Mutating an antibody Fv against a cyclin-dependent kinases regulatory subunit

The target was a eukaryotic cyclin-dependent kinases regulatory subunit. The site comprised a surface of β-strands, the loops around it and part of a helix.

Target sequence: MSHKQIYYSDKYDDKEFEYRHVMLPKDIAKLVPKTHLMSESEWRNLGVQQSQGWVHYMIHEPEPHILLFRRPLPKKPKK

Starting antibody Fv: VH: EVQLLESGGGLVQPGGSLRLSCAASGFSFDLYAMSWVRQAPGKGLEWVSAISGSDGKTYYADSVKGRFTISRDNSKNTLYLQMNSLRAEDTAVYYCAKLGLEDYYWGQGTLVTVSS VL: DIQMTQSPSSLSASVGDRVTITCRASQSIILFLNWYQQKPGKAPKLLIYAASRLQSGVPSRFSGSGSGTDFTLTISSLQPEDFATYYCQQNYISYPLTFGQGTKVEIK

Computed backbone of the complex, before any changes:
Amino acid sequence: MSHKQIYYSDKYDDKEFEYRHVMLPKDIAKLVPKTHLMSESEWRNLGVQQSQGWVHYMIHEPEPHILLFRRPLPKKPKK
Amino acid sequence: EVQLLESGGGLVQPGGSLRLSCAASGFSFDLYAMSWVRQAPGKGLEWVSAISGSDGKTYYADSVKGRFTISRDNSKNTLYLQMNSLRAEDTAVYYCAKLGLEDYYWGQGTLVTVSS
Amino acid sequence: DIQMTQSPSSLSASVGDRVTITCRASQSIILFLNWYQQKPGKAPKLLIYAASRLQSGVPSRFSGSGSGTDFTLTISSLQPEDFATYYCQQNYISYPLTFGQGTKVEIK
Repeated sequence: MSHKQIYYSDKYDDKEFEYRHVMLPKDIAKLVPKTHLMSESEWRNLGVQQSQGWVHYMIHEPEPHILLFRRPLPKKPKK
Repeated sequence: EVQLLESGGGLVQPGGSLRLSCAASGFSFDLYAMSWVRQAPGKGLEWVSAISGSDGKTYYADSVKGRFTISRDNSKNTLYLQMNSLRAEDTAVYYCAKLGLEDYYWGQGTLVTVSS
Repeated sequence: DIQMTQSPSSLSASVGDRVTITCRASQSIILFLNWYQQKPGKAPKLLIYAASRLQSGVPSRFSGSGSGTDFTLTISSLQPEDFATYYCQQNYISYPLTFGQGTKVEIK
């Protein structure tokens, strides 16, 4: 039931990166570090489930329980 | 459904005080930052103050620092703005707002008029 | 503090016109820019978040573009209900949140 309360935004992009944000429910939000960006193992331990390559790249100071992720845009199938 | 309802606006003389309230419902109030945003008659939107949900940290626009105090009572789902030493330029509609990344909600506003 | 500068301050347009409003941030805000519509006596209504993401229930004639410091709101075919004031607003990193000064769209 707690995994159904983790919200995964749709992806959005600029020319270099795709982005998403993940909103944590209240009980999990208390566990978010306030002082450093999380490693992949850290945010997976909070219950975030997403494919490889996502980097927690910035703390959104007004609402730090909203995790900001980015990764390089997927490569096109061929040149 | 998210609802934000402001109250406490009115007419006050320069140097006076007012306390605004905002009753919130429809979300986990204690998790989210809350803001006051004001709009003087015929003018644009001005962010006034915010209070975080996680640690209760407070933030103020330079124009109101030292005169206004934001607070919240999470047990009552209520946001407050204590306004002291009011000036004519504080005349505005004051909005209670939840301003996140995707979830943006505004109250209908409460009018504060500061005049002699 | 991050200043947001809108252009123009006002414009006159006819129903059916394509309208473009620009917003410039004093420093990069990546994609953390919102567009609001406000009608007299009403609270602002969110149209666009994250520079280009259309809010649920907002007509598809509204679109946003840009990243970094330069952003654009476009109304592809102006409708009678679109005569309003429009604001950009940044929500980058920390406070203060700042708004552009507004663009009033009036009937020609």

All structures and binding outcomes described here were computed, and none was measured in an experiment. Residues are numbered sequentially along each chain, with antibody residues marked VH or VL. Each design carried one new mutation in the template, meaning the best design up to that point.

1. The predicted change in binding for VH Glu102Asp was negligible. In CDR-H3, glutamate had hydrogen-bonded to target Tyr7 and His21 and packed against them and target Met23. The shorter aspartate kept the hydrogen bonds but packed only against His21. New contacts elsewhere, including a salt bridge from VH Lys57 to target Glu61, may have offset the loss. The template kept glutamate.

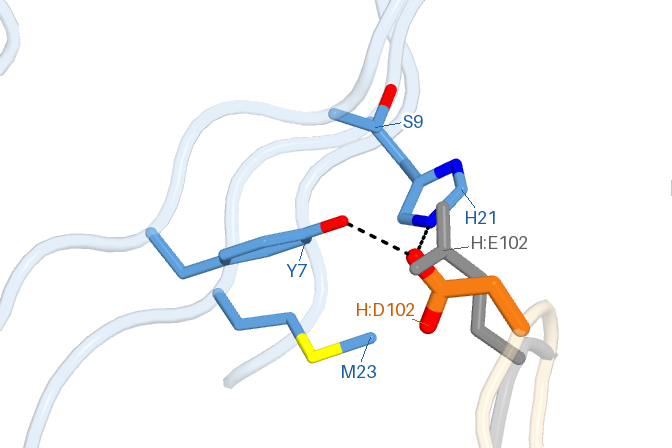
VH Glu102Asp is shown with the old side chain gray, the new one orange, and target Tyr7, Ser9, His21 and Met23 blue. Dashes in these pictures mark polar contacts in a single prediction; some don't hold up in repeat predictions, and the text doesn't count them.

2. Under VL Ser94His, the predicted affinity hardly moved. Histidine preserved the hydrogen bond from this CDR-L3 position to target Glu61 but lost serine's packing there, while VH Tyr59 and the VL Tyr95 backbone gained contacts with the same glutamate. Either polar side chain seemed an adequate partner for it, and serine stayed.

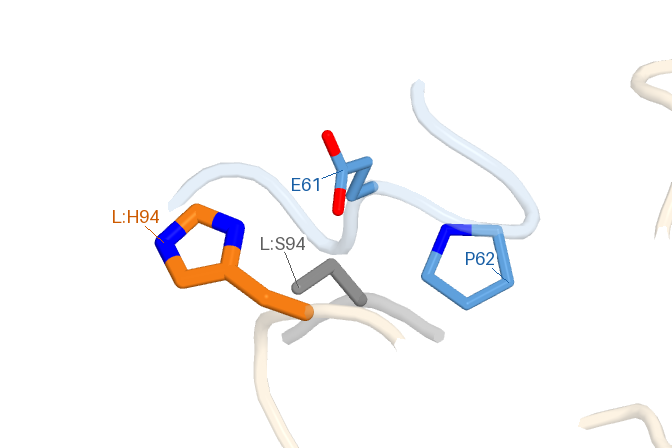
VL Ser94His is shown beside target Glu61 and Pro62.

3. The VL Ile30Pro design was set against the template, and its predicted binding was inferior. Isoleucine in CDR-L1 had rested against Tyr19 on a target strand. The mutant could not be placed reliably, so its contacts were unknown. Proline may have offered the ring less hydrophobic surface or distorted the loop, and it was not adopted.

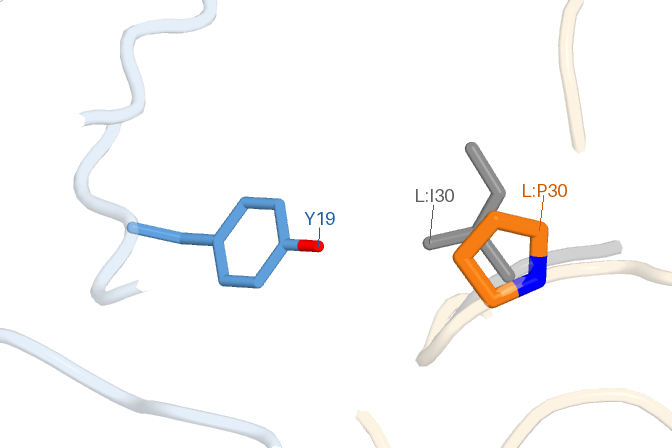
VL Ile30Pro is shown with target Tyr19.

4. When VH Asp30Asn was introduced into the template, predicted binding weakened. The CDR-H1 aspartate had packed against Lys26 of the target helix and formed a salt bridge with it. Asparagine is similar in size but neutral, which suggested that the charge mattered, although the mutant gave no dependable binding geometry to confirm this. Aspartate was retained.

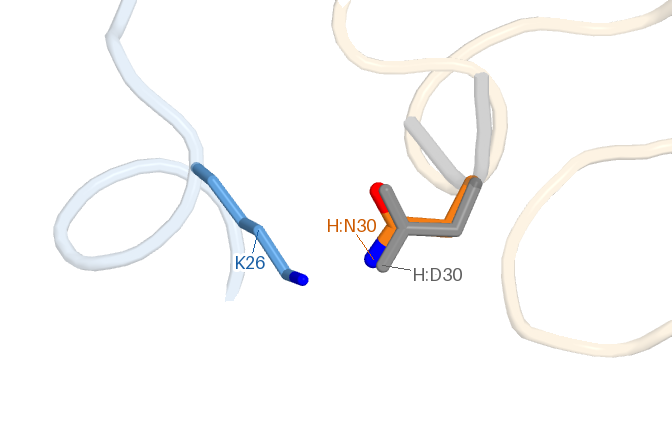
VH Asp30Asn is shown near target Lys26, with the variant superimposed on the earlier design's pose.

5. VH Leu31Tyr was evaluated, and the design was predicted to bind more strongly than the template. Leucine at this CDR-H1 position had packed only against target Lys26. Tyrosine also reached target Leu24, His65 and Ile66, hydrogen-bonding to the Leu24 backbone and, through its own backbone, to His65. A broad ring with a polar tip appeared to suit this partly hydrophobic patch. Elsewhere, VH Asp55 gained a salt bridge to target Lys34 and VH Tyr59 met target Glu61, while VH Tyr32 left target Glu63 and His65. This design became the template.

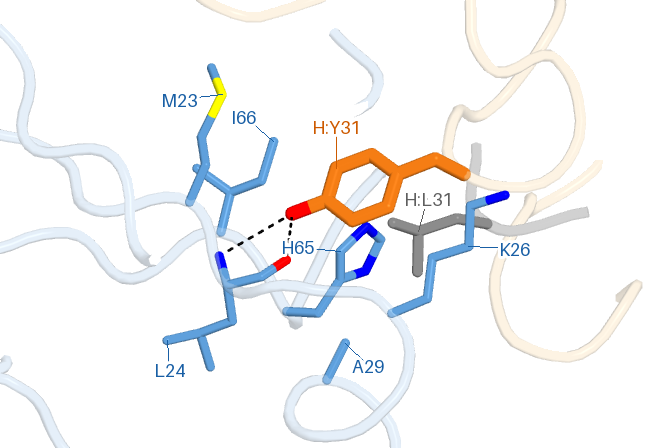
VH Leu31Tyr is shown among target Met23, Leu24, Lys26, Ala29, His65 and Ile66.

6. For VL Tyr95His, the computed change in binding was a decrease. The CDR-L3 tyrosine had packed against target Pro62 and made a backbone hydrogen bond to target Glu61, whereas histidine simply lay against Glu61. Nearby VL Ile93 lost its packing with target Met58 and its backbone bond to Glu61. Gains elsewhere, including VH Ala33 and Ser52 contacts with Pro62, apparently did not compensate for the loosened loop. Tyrosine stayed.

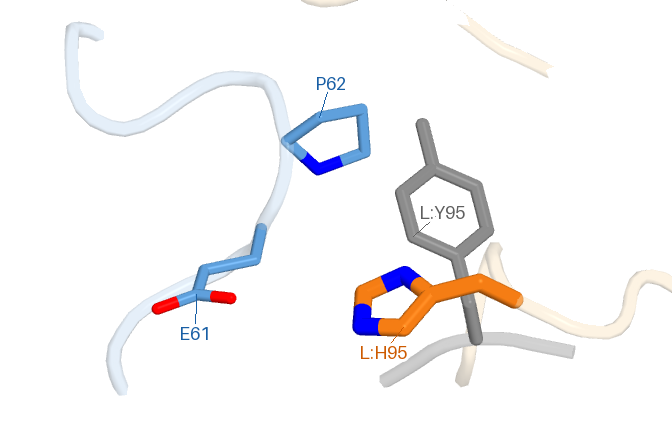
VL Tyr95His is shown with target Glu61 and Pro62.

7. Under VH Tyr31Glu, the predicted affinity fell sharply, and the mutation was discarded. No reliable arrangement of the complex emerged. An acid might have seemed a natural partner for target Lys26, but glutamate probably could not replace the ring's packing across target Leu24, His65 and Ile66.

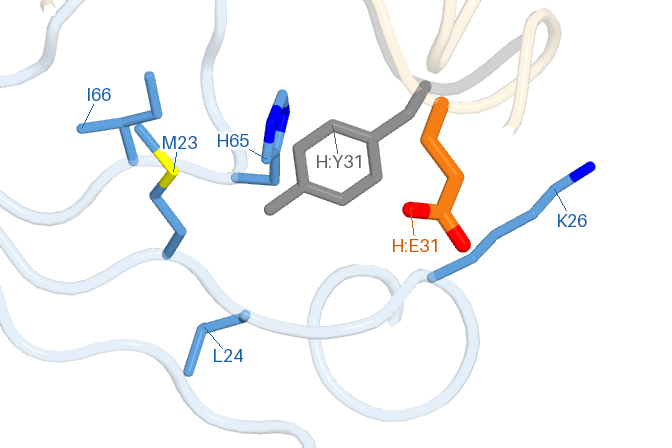
VH Tyr31Glu is shown among target Met23, Leu24, Lys26, His65 and Ile66.

8. The VH Gly100Asp design was compared with the template, and its modelled binding was poorer. Glycine in CDR-H3 had only grazed target Glu63. Aspartate made similarly faint contact with target His60 and Ile66, while neighbouring VH Leu101 lost its packing against Ile66. The added side chain may have displaced that leucine or brought a negative charge too near Glu63. Glycine was kept.

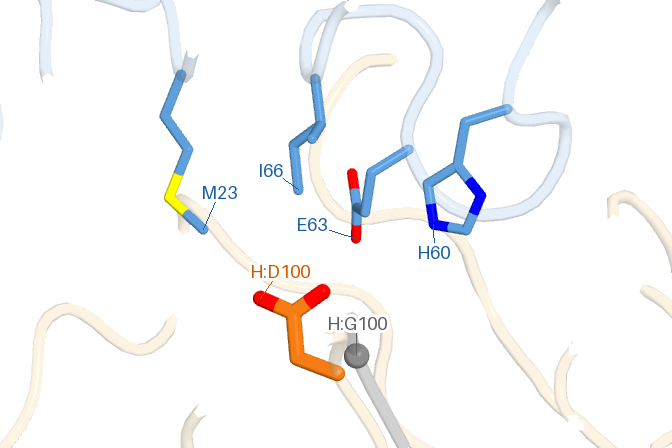
VH Gly100Asp is shown with target Met23, His60, Glu63 and Ile66.

9. When VH Leu99Gly was introduced, predicted binding improved. This CDR-H3 leucine had made no consistent contact with the target, and glycine merely brushed target Glu63. The gains lay elsewhere: VH Tyr32 packed against target Met23, VH Ala33 met target Pro62, and VH Gly53 formed a main-chain hydrogen bond with that proline. Removing bulk may have allowed the adjacent loops to settle against the target. The design became the new template.

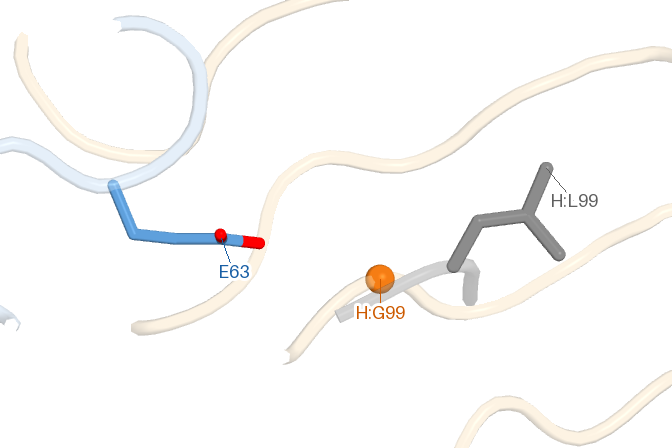
VH Leu99Gly is shown near target Glu63.

10. On evaluation, VH Tyr31Phe was predicted to bind more weakly than the template. Phenylalanine still touched target Lys26 and His65, but exchanged target Met23, Leu24 and Ile66 for Pro25 and Ala29. The hydrogen bonds to Leu24 and His65 disappeared, as did the packing of VH Tyr32 against Met23. Since only a hydroxyl had been removed, that group probably held the ring in position. Tyrosine remained.

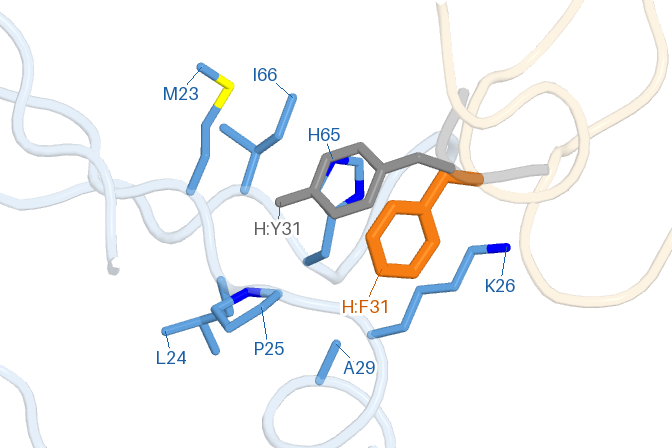
VH Tyr31Phe is shown among target Met23, Leu24, Pro25, Lys26, Ala29, His65 and Ile66.

11. VL Leu31Ile produced essentially no change in computed binding. Leucine in CDR-L1 had contacted target Tyr12 and Tyr19, whereas isoleucine reached only Tyr12, and VH Leu101 lost contact with target Ile66. These losses carried no evident cost, so hydrophobic contact with Tyr12 may have sufficed here. The template kept leucine.

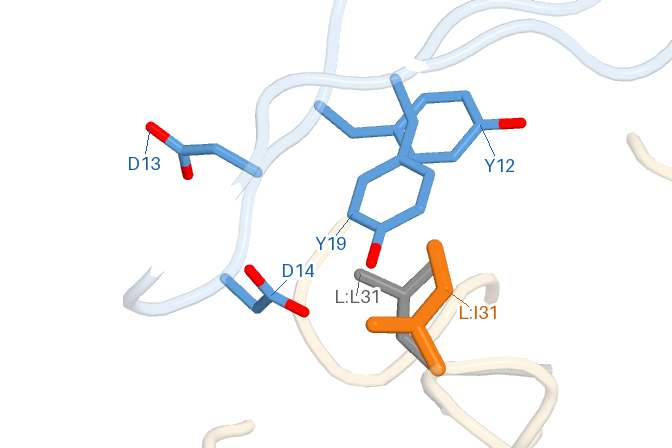
VL Leu31Ile is shown with target Tyr12, Asp13, Asp14 and Tyr19.

12. Under VH Tyr31Lys, the expected affinity dropped steeply, and the template was left unchanged. The mutant's position on the target was uncertain. Lysine lacked the flat ring that had spanned the patch between target Met23 and Ile66, and its positive charge may also have been repelled by target Lys26.

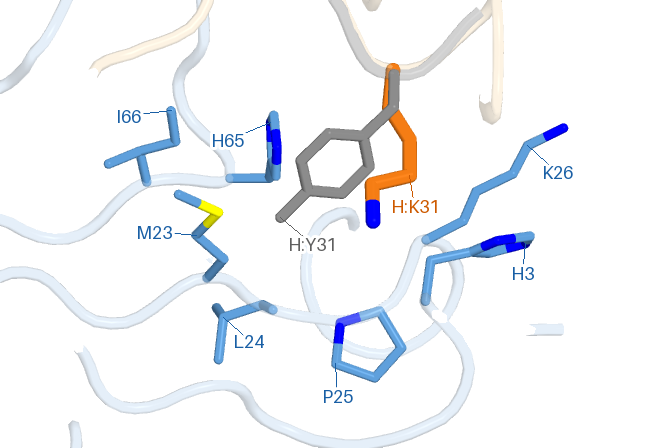
VH Tyr31Lys is shown with target residues including Met23, Leu24, Lys26, His65 and Ile66.

13. The VH Tyr31Asn design was set against the template, and its predicted binding was far inferior. It too lacked a trustworthy pose and was set aside. Because asparagine is neutral, charge alone seemed unlikely to explain the losses at this position. Glutamate, lysine and asparagine could all form hydrogen bonds, but probably none supplied enough nonpolar surface.

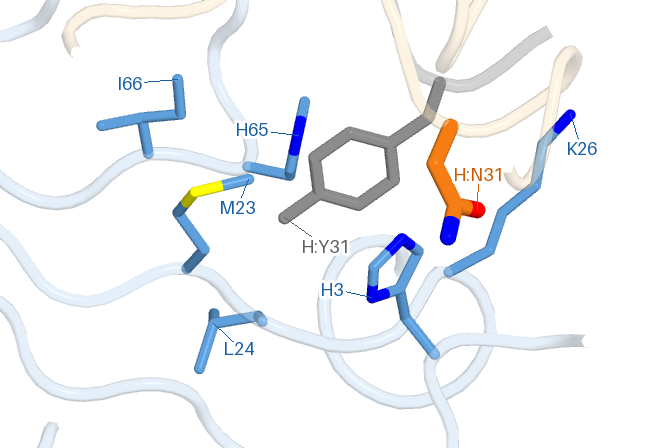
VH Tyr31Asn is shown among target His3, Met23, Leu24, Lys26, His65 and Ile66.

14. When VL Arg53Lys was introduced, modelled binding strengthened. Arginine in CDR-L2 had packed against target Asp10 and Tyr12 and formed a salt bridge with Asp10. Lysine kept the positive charge but only the Tyr12 contact. The contacts did not explain the improvement, although they suggested that this salt bridge was dispensable. The mutation was carried into the template.

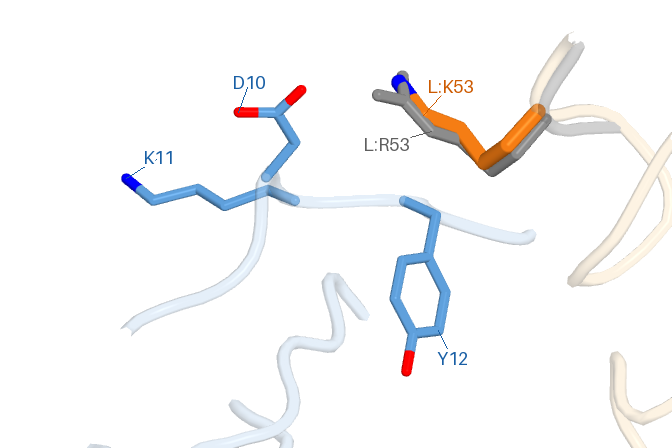
VL Arg53Lys is shown beside target Asp10, Lys11 and Tyr12.

15. VH Ser54Ile was evaluated, and the design was expected to bind more weakly than the template. Serine in CDR-H2 had sat against target Pro64. Isoleucine met target His65 instead, and VL Ser94 lost its hydrogen bond to target Glu61. The larger, branched side chain may have disturbed the fit along this target loop. Serine was retained.

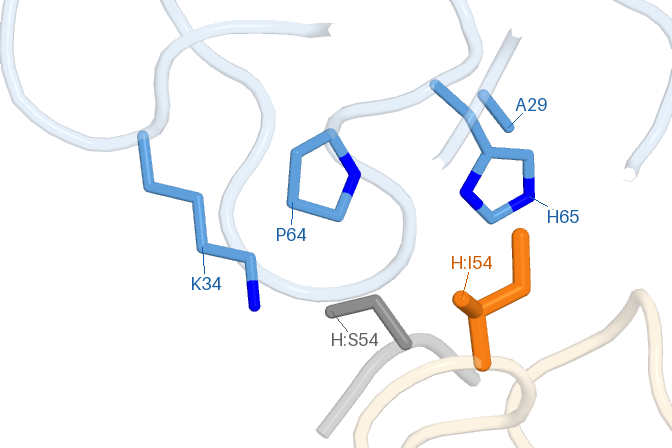
VH Ser54Ile is shown with target Ala29, Lys34, Pro64 and His65.

16. For VL Tyr92Phe, the predicted change in binding was effectively nil. Both rings packed from CDR-L3 against target Met58, which suggested that this nonpolar contact had no need of the hydroxyl. The template kept tyrosine.

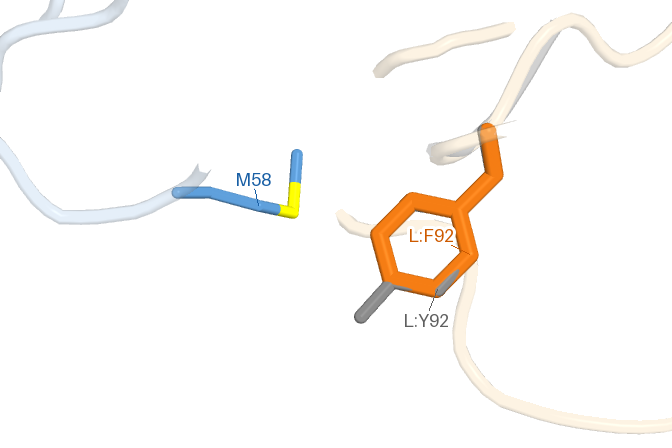
VL Tyr92Phe is shown beside target Met58.

17. Under VH Tyr59Asn, the computed affinity declined greatly. Both residues at this CDR-H2 position made only marginal contact with target Glu61, so direct contact did not account for the size of the loss. However, the hydrogen bonds from VH Gly53 to target Pro62 and from VL Ser94 to Glu61 vanished. The ring may have braced the antibody loops that made them, and it was kept.

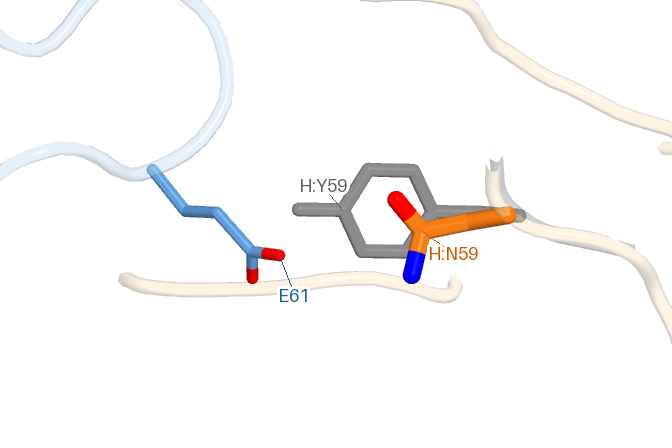
VH Tyr59Asn is shown near target Glu61.

The best design overall was design 14, which combined VH Leu31Tyr, VH Leu99Gly and VL Arg53Lys. It was predicted to bind far better than the starting Fv, and its interface was modelled with confidence.

Final antibody Fv: VH: EVQLLESGGGLVQPGGSLRLSCAASGFSFDYYAMSWVRQAPGKGLEWVSAISGSDGKTYYADSVKGRFTISRDNSKNTLYLQMNSLRAEDTAVYYCAKGGLEDYYWGQGTLVTVSS VL: DIQMTQSPSSLSASVGDRVTITCRASQSIILFLNWYQQKPGKAPKLLIYAASKLQSGVPSRFSGSGSGTDFTLTISSLQPEDFATYYCQQNYISYPLTFGQGTKVEIK

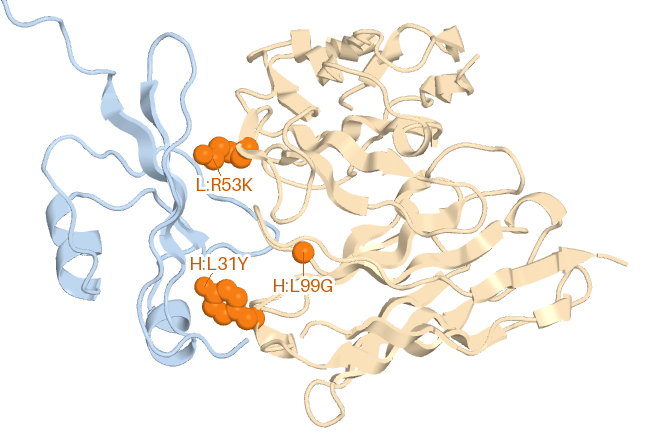
The whole final complex is shown with the target pale blue, the antibody pale orange and the side chains that differ from the start as orange spheres.

Against this target, the predictions most clearly favored tyrosine at VH 31, where the ring packed among target Met23, Leu24, Lys26, His65 and Ile66 and the hydroxyl reached the Leu24 backbone. They also favored an acid at VH 30 to pair with target Lys26. On the target strands and nearby Tyr12 and Met58, the modelled interface rested on hydrophobic side chains at VH 101 and VL 30, 31, 32, 92 and 93. Either acid served at VH 102, opposite target Tyr7 and His21, and lysine was preferred to arginine at VL 53.

Around the target loop from Glu61 to Pro64, which was held largely by backbone hydrogen bonds and close packing, the predictions favored small residues at VH 54, 99 and 100 and tyrosines at VH 59 and VL 95. They argued against proline at VL 30, added bulk at VH 54 and an acid at VH 100, and most strongly against replacing the rings at VH 31 or VH 59 with polar, nonaromatic side chains.